Scientist: A leucine juts from a helix on our target, a Lachnospiraceae glutaredoxin, toward an antibody Fv.

The target is: MIKIYGRKDCIDCVHCKKSFDESGLEYDFRDIGESLKELAVFMKIRDLNEVFNEIKGTGKIGIPALVTEDRDVILDWEKYVVDNGGKVVENAGACGIDGKGC

The starting Fv is: VH: EVQLVQSGAEVKKPGSSVKVSCKASGGTFSNYDISWVRQAPGQGLEWMGVIDDSDGFKNYAQKFQGRVTITADESTSTAYMELSSLRSEDTAVYYCARMTVLGPEGSYWGQGTLVTVSS VL: NFMLTQPHSVSESPGKTVTISCTRSSGSEGFFFFQWYQQRPGSAPTTVIYENTIRSSGVPDRFSGSIDSSSNSASLTISGLKTEDEADYYCQSLDFENMQFVFGGGTKLTVL

The predicted pose of the binder on its target:
Amino acid sequence: MIKIYGRKDCIDCVHCKKSFDESGLEYDFRDIGESLKELAVFMKIRDLNEVFNEIKGTGKIGIPALVTEDRDVILDWEKYVVDNGGKVVENAGACGIDGKGC
Amino acid sequence: EVQLVQSGAEVKKPGSSVKVSCKASGGTFSNYDISWVRQAPGQGLEWMGVIDDSDGFKNYAQKFQGRVTITADESTSTAYMELSSLRSEDTAVYYCARMTVLGPEGSYWGQGTLVTVSS
Amino acid sequence: NFMLTQPHSVSESPGKTVTISCTRSSGSEGFFFFQWYQQRPGSAPTTVIYENTIRSSGVPDRFSGSIDSSSNSASLTISGLKTEDEADYYCQSLDFENMQFVFGGGTKLTVL
Repeated sequence: MIKIYGRKDCIDCVHCKKSFDESGLEYDFRDIGESLKELAVFMKIRDLNEVFNEIKGTGKIGIPALVTEDRDVILDWEKYVVDNGGKVVENAGACGIDGKGC
Repeated sequence: EVQLVQSGAEVKKPGSSVKVSCKASGGTFSNYDISWVRQAPGQGLEWMGVIDDSDGFKNYAQKFQGRVTITADESTSTAYMELSSLRSEDTAVYYCARMTVLGPEGSYWGQGTLVTVSS
Repeated sequence: NFMLTQPHSVSESPGKTVTISCTRSSGSEGFFFFQWYQQRPGSAPTTVIYENTIRSSGVPDRFSGSIDSSSNSASLTISGLKTEDEADYYCQSLDFENMQFVFGGGTKLTVL
């Protein structure tokens, strides 16, 4: 089952989960905002994976982040949904400027 | 809004144990990690350990490993910290807290429980 | 395993600016997420700053947080200092290698 690392208060994470739910795609949501363990695991994934290199230094966290059972990290979650026969419910805009970070 | 309410102050003899409770109220069931932090008189904050009730994850600071047991009862929304083999230097205020460095409103703390260990 | 080092005490006059440092002993990559707490005598700590720079609800805008990755540090800055700002201040971060929270030693702020 694919893991989605994210936060409840990230608009892109909300749209990602909604798109998975409406497309019937199964997932395991890992809340990095509420769990010490999940945040620690995510920080290690972020440090070890080059896909995050474009995000480092921008002020963004890099969520939602999809992690497959084979440990592939996918940041383009909209493409993943479409490639797996789903439909993106809403195109997410930029993360909230008001301190709500993705 | 969730509040953390702790059990009352305790006076203990050296070599005994203490069990402090921390009840979450005023909101949903605990979807958060609960940490325990202590503060000896005139000293700083010292993290003791954490429980995640949802998956049974626990972690303890090495200093307390073997003496501390942190548990939770989801049905009553109550976390517990038990410290055994008490010494005089365990005299402190014990806090439970929903702790984070990445969260929507930061951390929430219980009111503290004074545990006094004296002969 | 890292430590967070804070000055033991700082003092400054009302209306001035004070900065409290928090230096991480090791760790060089990834996020540097810090939280700042205020603790008055006889009370539980309360959050002032979370996620490095975000003020908790009800915290005056004269409180600000910052990070400096080149010095592996975070700072709490209080401008327009008031006597009610006298308190102990603690920084906190996550040791993700050991899955533990770490506190700084605390800083006593005196407003003369």

Colleague: That is L36. HC and LC mark the antibody's heavy and light chains, each numbered sequentially, and unmarked residues are the target's. All structures and binding effects here are a model's plausible guesses, not measurements.

Scientist: Is the design with LC G30K, LC F31E and LC E51Y predicted to be the better binder?

Colleague: No, predicted comparable, so the start remains the running best. LC E31 trades packing on K60 and I61 for a salt bridge to R46, while LC Y51 trades the R7 salt bridge for I61 and G101. These exchanges may cancel. LC K30 makes no lasting contact.

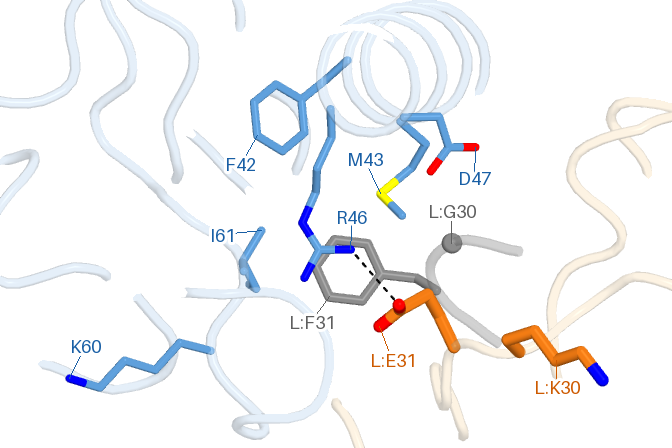
LC F31E and LC G30K with M43, R46 and I61, showing old side chains in gray, new ones in orange and target residues in blue. Throughout, dashed lines are the polar contacts of just the one model drawn; the text follows the consensus of the predictions, so the two can differ.

Scientist: Would HC T100D, HC L102F and LC F101Y mature affinity?

Colleague: No, predicted affinity erodes sharply. HC L102 originally nestles against R7, I32 and L39, and LC F101 against L36. The variant has no reliable placement, so contacts cannot explain the loss.

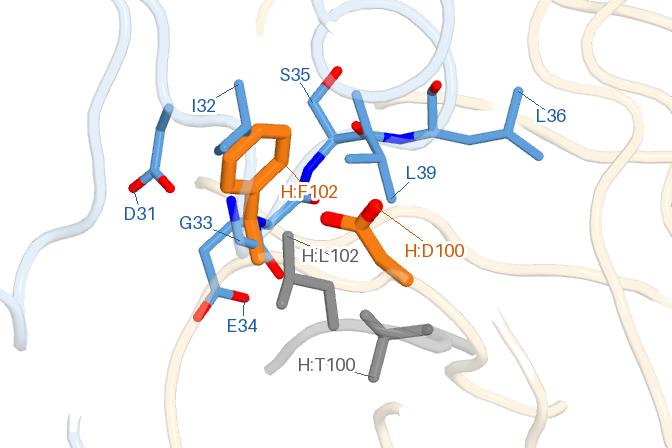
HC L102F and HC T100D overlaid on the earlier pose, with I32, G33 and L39.

Scientist: Do HC L102I, HC G103K and LC F96E favour binding or disfavour it?

Colleague: Neither, the prediction suggests. HC I102 loses the leucine's packing, HC K103 finds no steady partner, and LC E96 keeps A40 and M43, adding K44 but approaching the like-charged D47. A new backbone hydrogen bond between HC D33 and E34 may compensate.

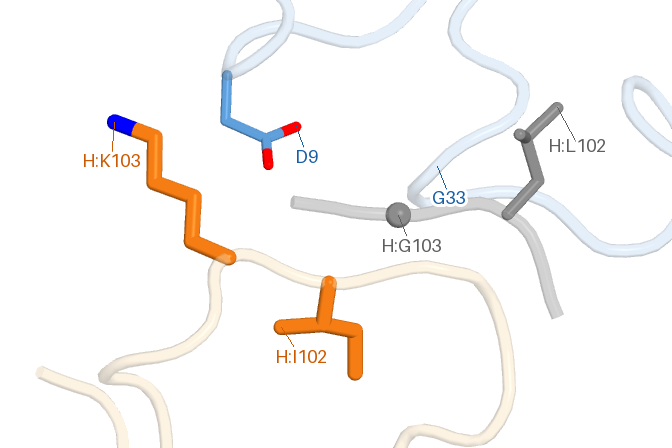
HC L102I and HC G103K with D9 and G33, the old binder overlaid on the new pose.

Scientist: Hypothetically, would HC D33T, LC F31D and LC L94W make binding worse or better?

Colleague: Far worse, as modelled. The pose shifts, and LC D31 leaves M43, K60 and I61 for R46, K56 and G57. HC T33 and LC W94 meet L36, but HC D55 loses its K37 salt bridge. Lost hydrophobic packing may contribute, though no substitution is isolated.

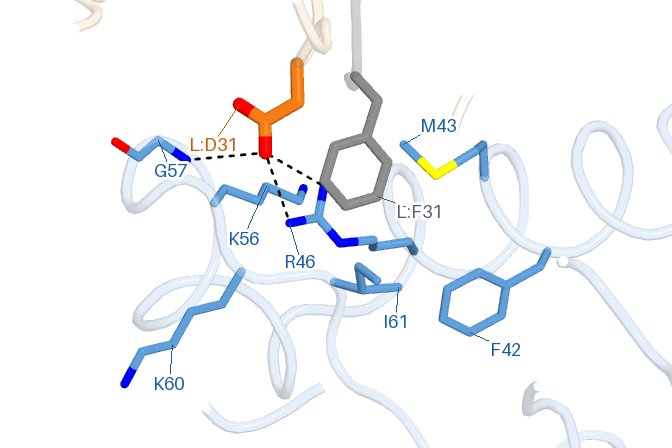
LC F31D with M43, R46, K56 and G57.

Scientist: Is the HC F57N, LC G30N design predicted to bind better?

Colleague: No, predicted worse. The HC F57 ring lies against K37, which the smaller asparagine only grazes. LC N30 gains K56, apparently not enough to compensate.

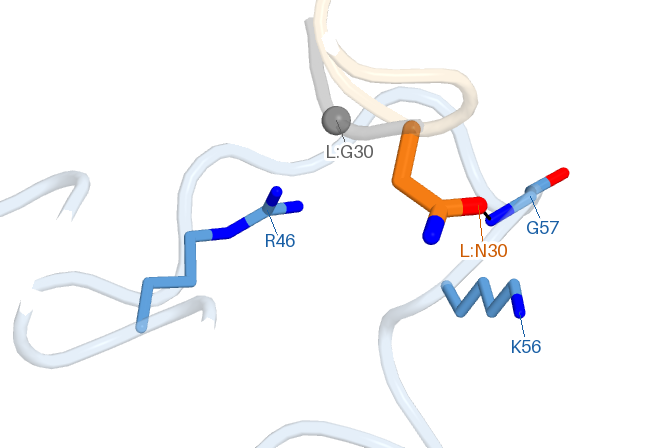
LC G30N with R46, K56 and G57, the old binder overlaid on the new pose.

Scientist: Would HC N31K, LC F34V and LC F96L count as affinity-maturing?

Colleague: Yes, predicted affinity matures, and all three enter the running best. LC L96 keeps A40 and M43 and adds L39, so leucine may fit this nonpolar helix face better. HC K31 still only brushes E34, and LC V34 has no stable contact. Elsewhere HC V101 gains G33 and HC P104 gains D9, while LC F31 loses I61. The credit belongs to the set.

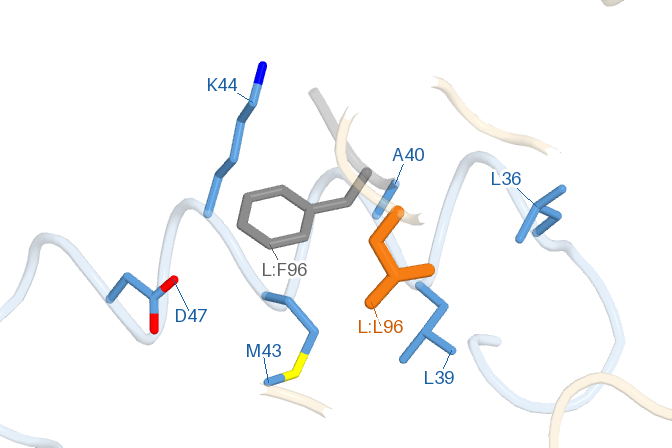
LC F96L with L39, A40 and M43.

Scientist: Do HC V101W and LC T53S favour binding or disfavour it?

Colleague: They are predicted to disfavour it strongly. HC V101 fits among G33, S35, L36 and L39, whereas tryptophan keeps only L39, and HC L102 loses its backbone hydrogen bond to G33. LC position 53 stays out of contact, so tryptophan's bulk is the likelier cause.

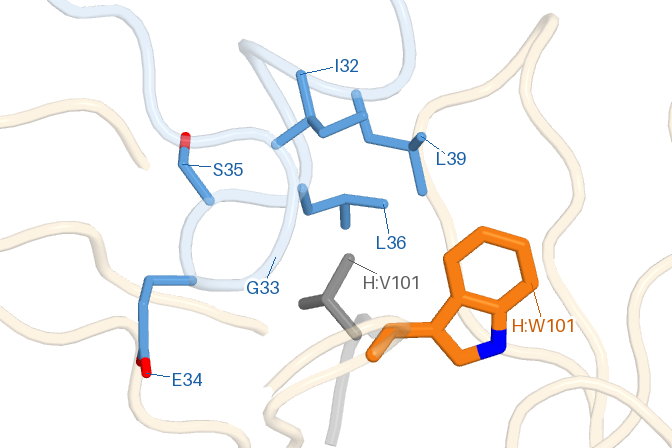
HC V101W with G33, S35, L36 and L39.

Scientist: Would HC F57E and HC G103E make binding worse or better?

Colleague: Much worse, by prediction. HC E57 hardly reaches K37 despite its opposite charge. HC E103 meets G33 but puts an acid beside E34. Lost ring packing and repulsion could both matter.

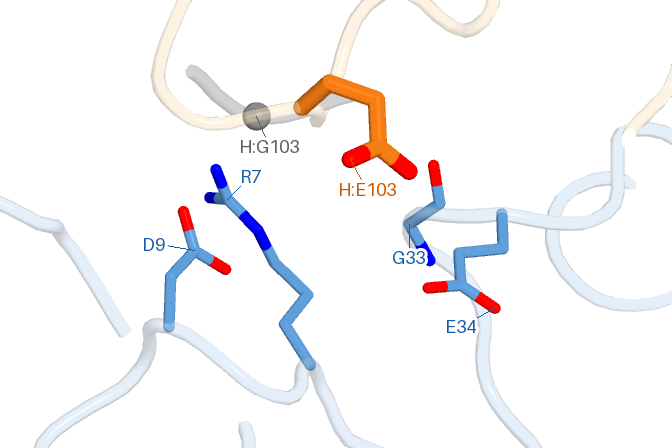
HC G103E with R7, D9, G33 and E34.

Scientist: Do HC F57Y, LC F31R and LC L96R give the better binder?

Colleague: No, predicted far worse. HC Y57 keeps K37, and both arginines form salt bridges to D47. But the pose shifts, LC position 31 loses M43 and LC position 96 loses L39. Those ion pairs seem a poor exchange for nonpolar packing.

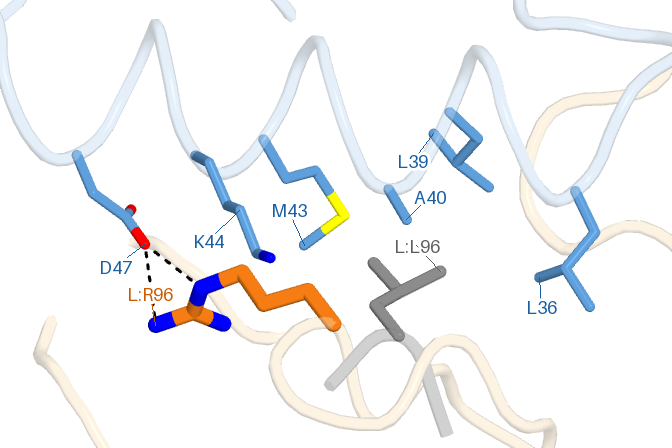
LC L96R with L39, A40, M43 and D47.

Scientist: Would HC P104R and LC Q100W mature affinity?

Colleague: No, computed affinity erodes. HC R104 rests against D9 as proline does, and LC W100 skims L36 as glutamine does. The contacts leave this loss unexplained.

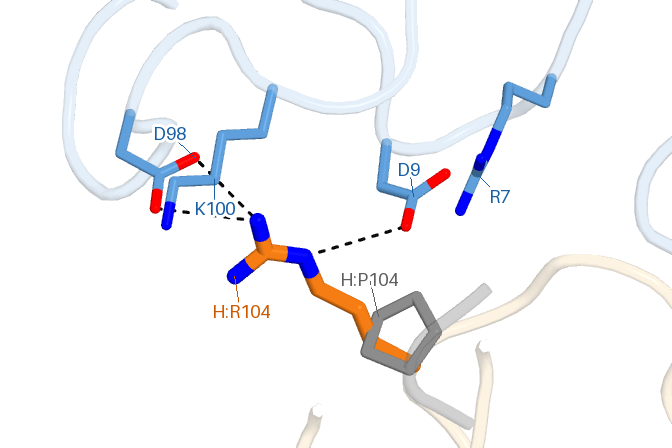
HC P104R with R7, D9 and K100.

Scientist: Do HC D52P, HC R98Q and HC L102R favour binding or disfavour it?

Colleague: Neither, it seems from the model. HC R102 forms salt bridges to D9, D31 and E34, but leaves L39 and sits near the positive R7 and K8. HC P52 and HC Q98 lose marginal contacts, and the pose shifts. Gains and costs may balance.

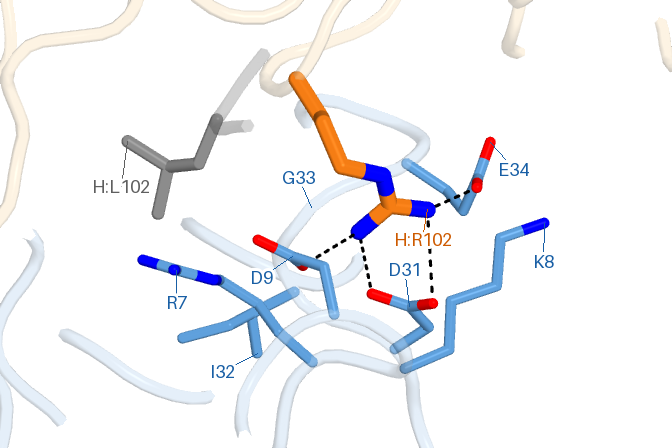
HC L102R with R7, K8, D9, D31 and E34.

Scientist: Hypothetically, would HC E105A, LC E51W and LC L94I worsen binding or improve it?

Colleague: Neither is expected. HC A105 removes an acid near E34, and LC W51 replaces the R7 salt bridge with packing against R7, I61 and G101. LC I94 holds L36 more loosely. It looks like an even trade.

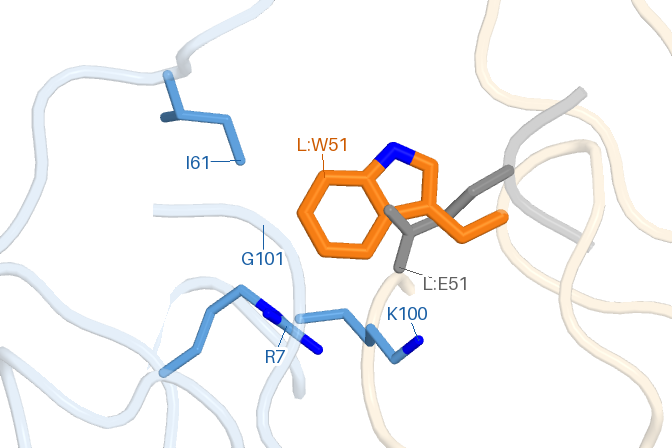
LC E51W with R7, I61 and G101.

Scientist: Is the design with LC T53D, LC I54K and LC F101L the better binder?

Colleague: No, predicted worse. The first two positions make no steady contact before or after. LC L101 scarcely reaches L36, where the phenylalanine sits snugly, which suggests the ring's reach matters.

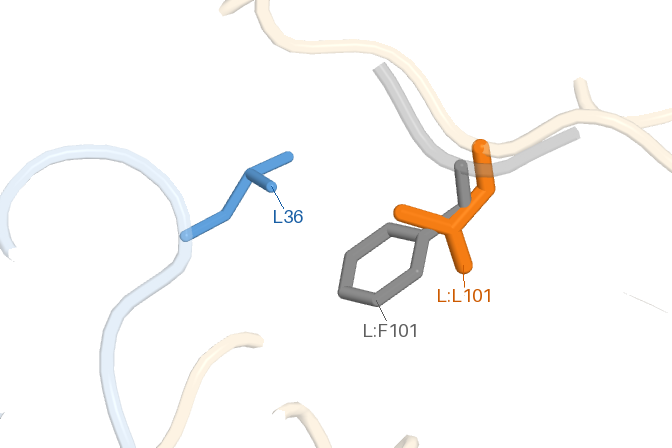
LC F101L with L36.

Scientist: Would HC D33Y and LC F31W be affinity-maturing?

Colleague: No, predicted affinity falls steeply. HC Y33 contacts L36 without the aspartate's hydrogen bond to its backbone, and LC W31 adds L39 to M43. The pose shifts, and the HC D55 salt bridge to K37 breaks. The larger rings may fit poorly, but the contacts do not settle it.

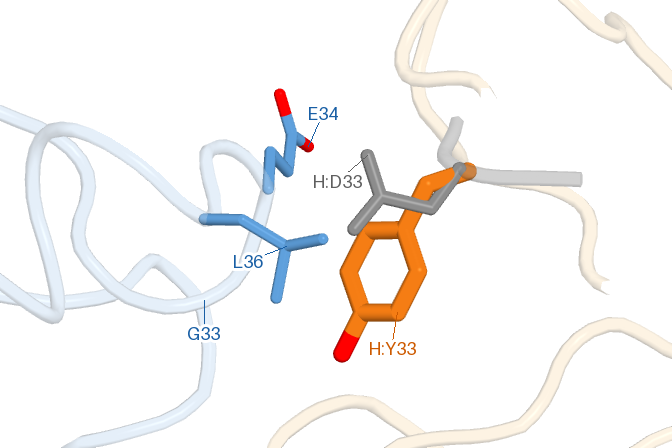
HC D33Y with G33, E34 and L36, the old binder overlaid on the new pose.

Scientist: Do HC D55M, HC R98Q and LC L94I favour binding or disfavour it?

Colleague: They disfavour it heavily in the model. HC M55 lies against K37 and E38 but cannot replace the aspartate's polar interaction with K37. The other two substitutions each appear in comparable designs, so suspicion falls on the methionine.

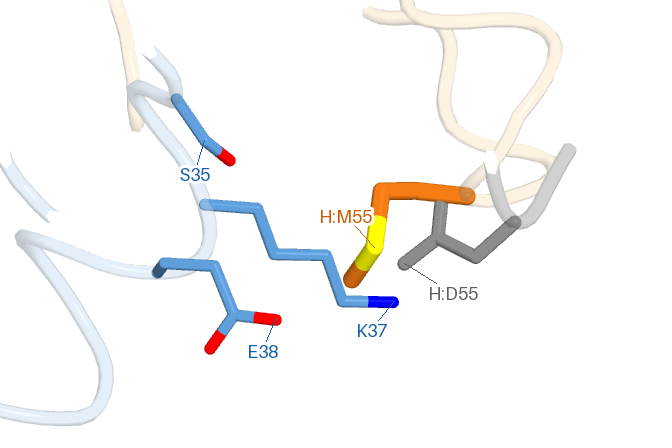
HC D55M with S35, K37 and E38.

Scientist: Would HC D33I and LC F31L make binding worse or better?

Colleague: Better, by prediction, and both join the running best. HC I33 trades a hydrogen bond for nonpolar contact with L36, while LC L31 keeps M43 and adds R46 and I61. The pose shifts, bringing HC V50 and HC D52 onto L36, and HC D55 swaps its salt bridge for hydrogen bonds. Similar shifts accompany the designs with HC D33T and HC D33Y, so the gain probably reflects how this aliphatic pair fits rather than the movement alone.

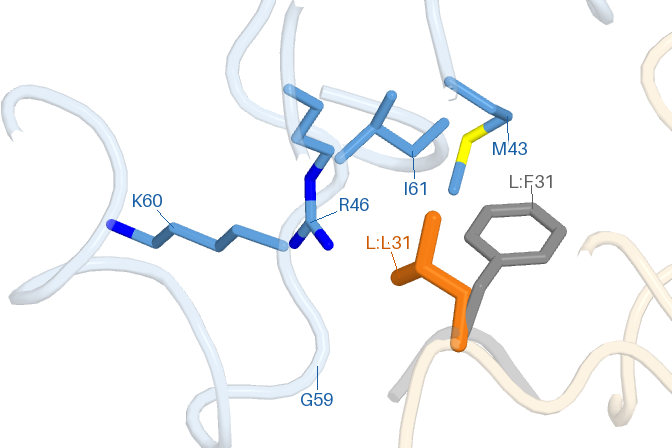
LC F31L with M43, R46 and I61, the old binder overlaid on the new pose.

Scientist: Which design comes out best overall?

Colleague: That one, predicted to bind far better than the start. It carries HC N31K, HC D33I, LC F31L, LC F34V and LC F96L: VH: EVQLVQSGAEVKKPGSSVKVSCKASGGTFSKYIISWVRQAPGQGLEWMGVIDDSDGFKNYAQKFQGRVTITADESTSTAYMELSSLRSEDTAVYYCARMTVLGPEGSYWGQGTLVTVSS VL: NFMLTQPHSVSESPGKTVTISCTRSSGSEGLFFVQWYQQRPGSAPTTVIYENTIRSSGVPDRFSGSIDSSSNSASLTISGLKTEDEADYYCQSLDLENMQFVFGGGTKLTVL

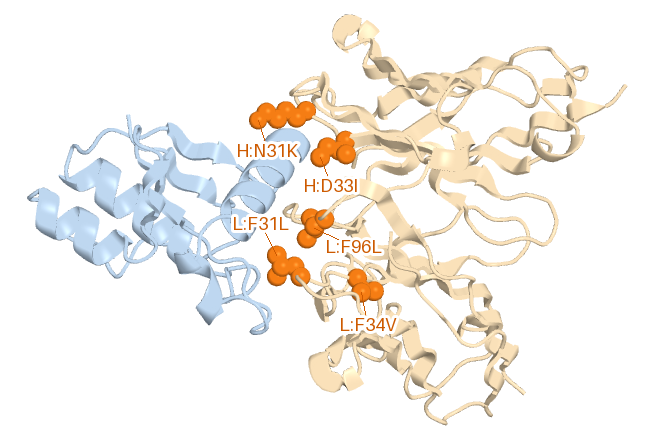
The final complex, with the target pale blue, the binder pale orange and side chains that differ from the start as orange spheres.

Scientist: So what does this target want from a binder?

Colleague: The predictions favour nonpolar cover for its helix. HC I33, HC V50, HC F57 and LC M99 surround L36, while leucines at LC positions 31 and 96 cover L39, M43 and nearby I61. Polar groups secure the edges: HC D52 hydrogen-bonds to the L36 backbone, HC D55 to S35 and the K37 backbone, and the main chain of HC L102 and HC G103 engages R7 and G33. LC E51 pairs with R7, though aromatics there appear tolerated.

They also favour keeping phenylalanine at HC 57 and LC 101, a compact residue at HC 101 and aspartate at HC 55. They argue against tyrosine at HC 33 with tryptophan at LC 31, an acid at HC 103, and giving up helix packing for salt bridges. Since every design combines substitutions, each of these preferences remains an inference.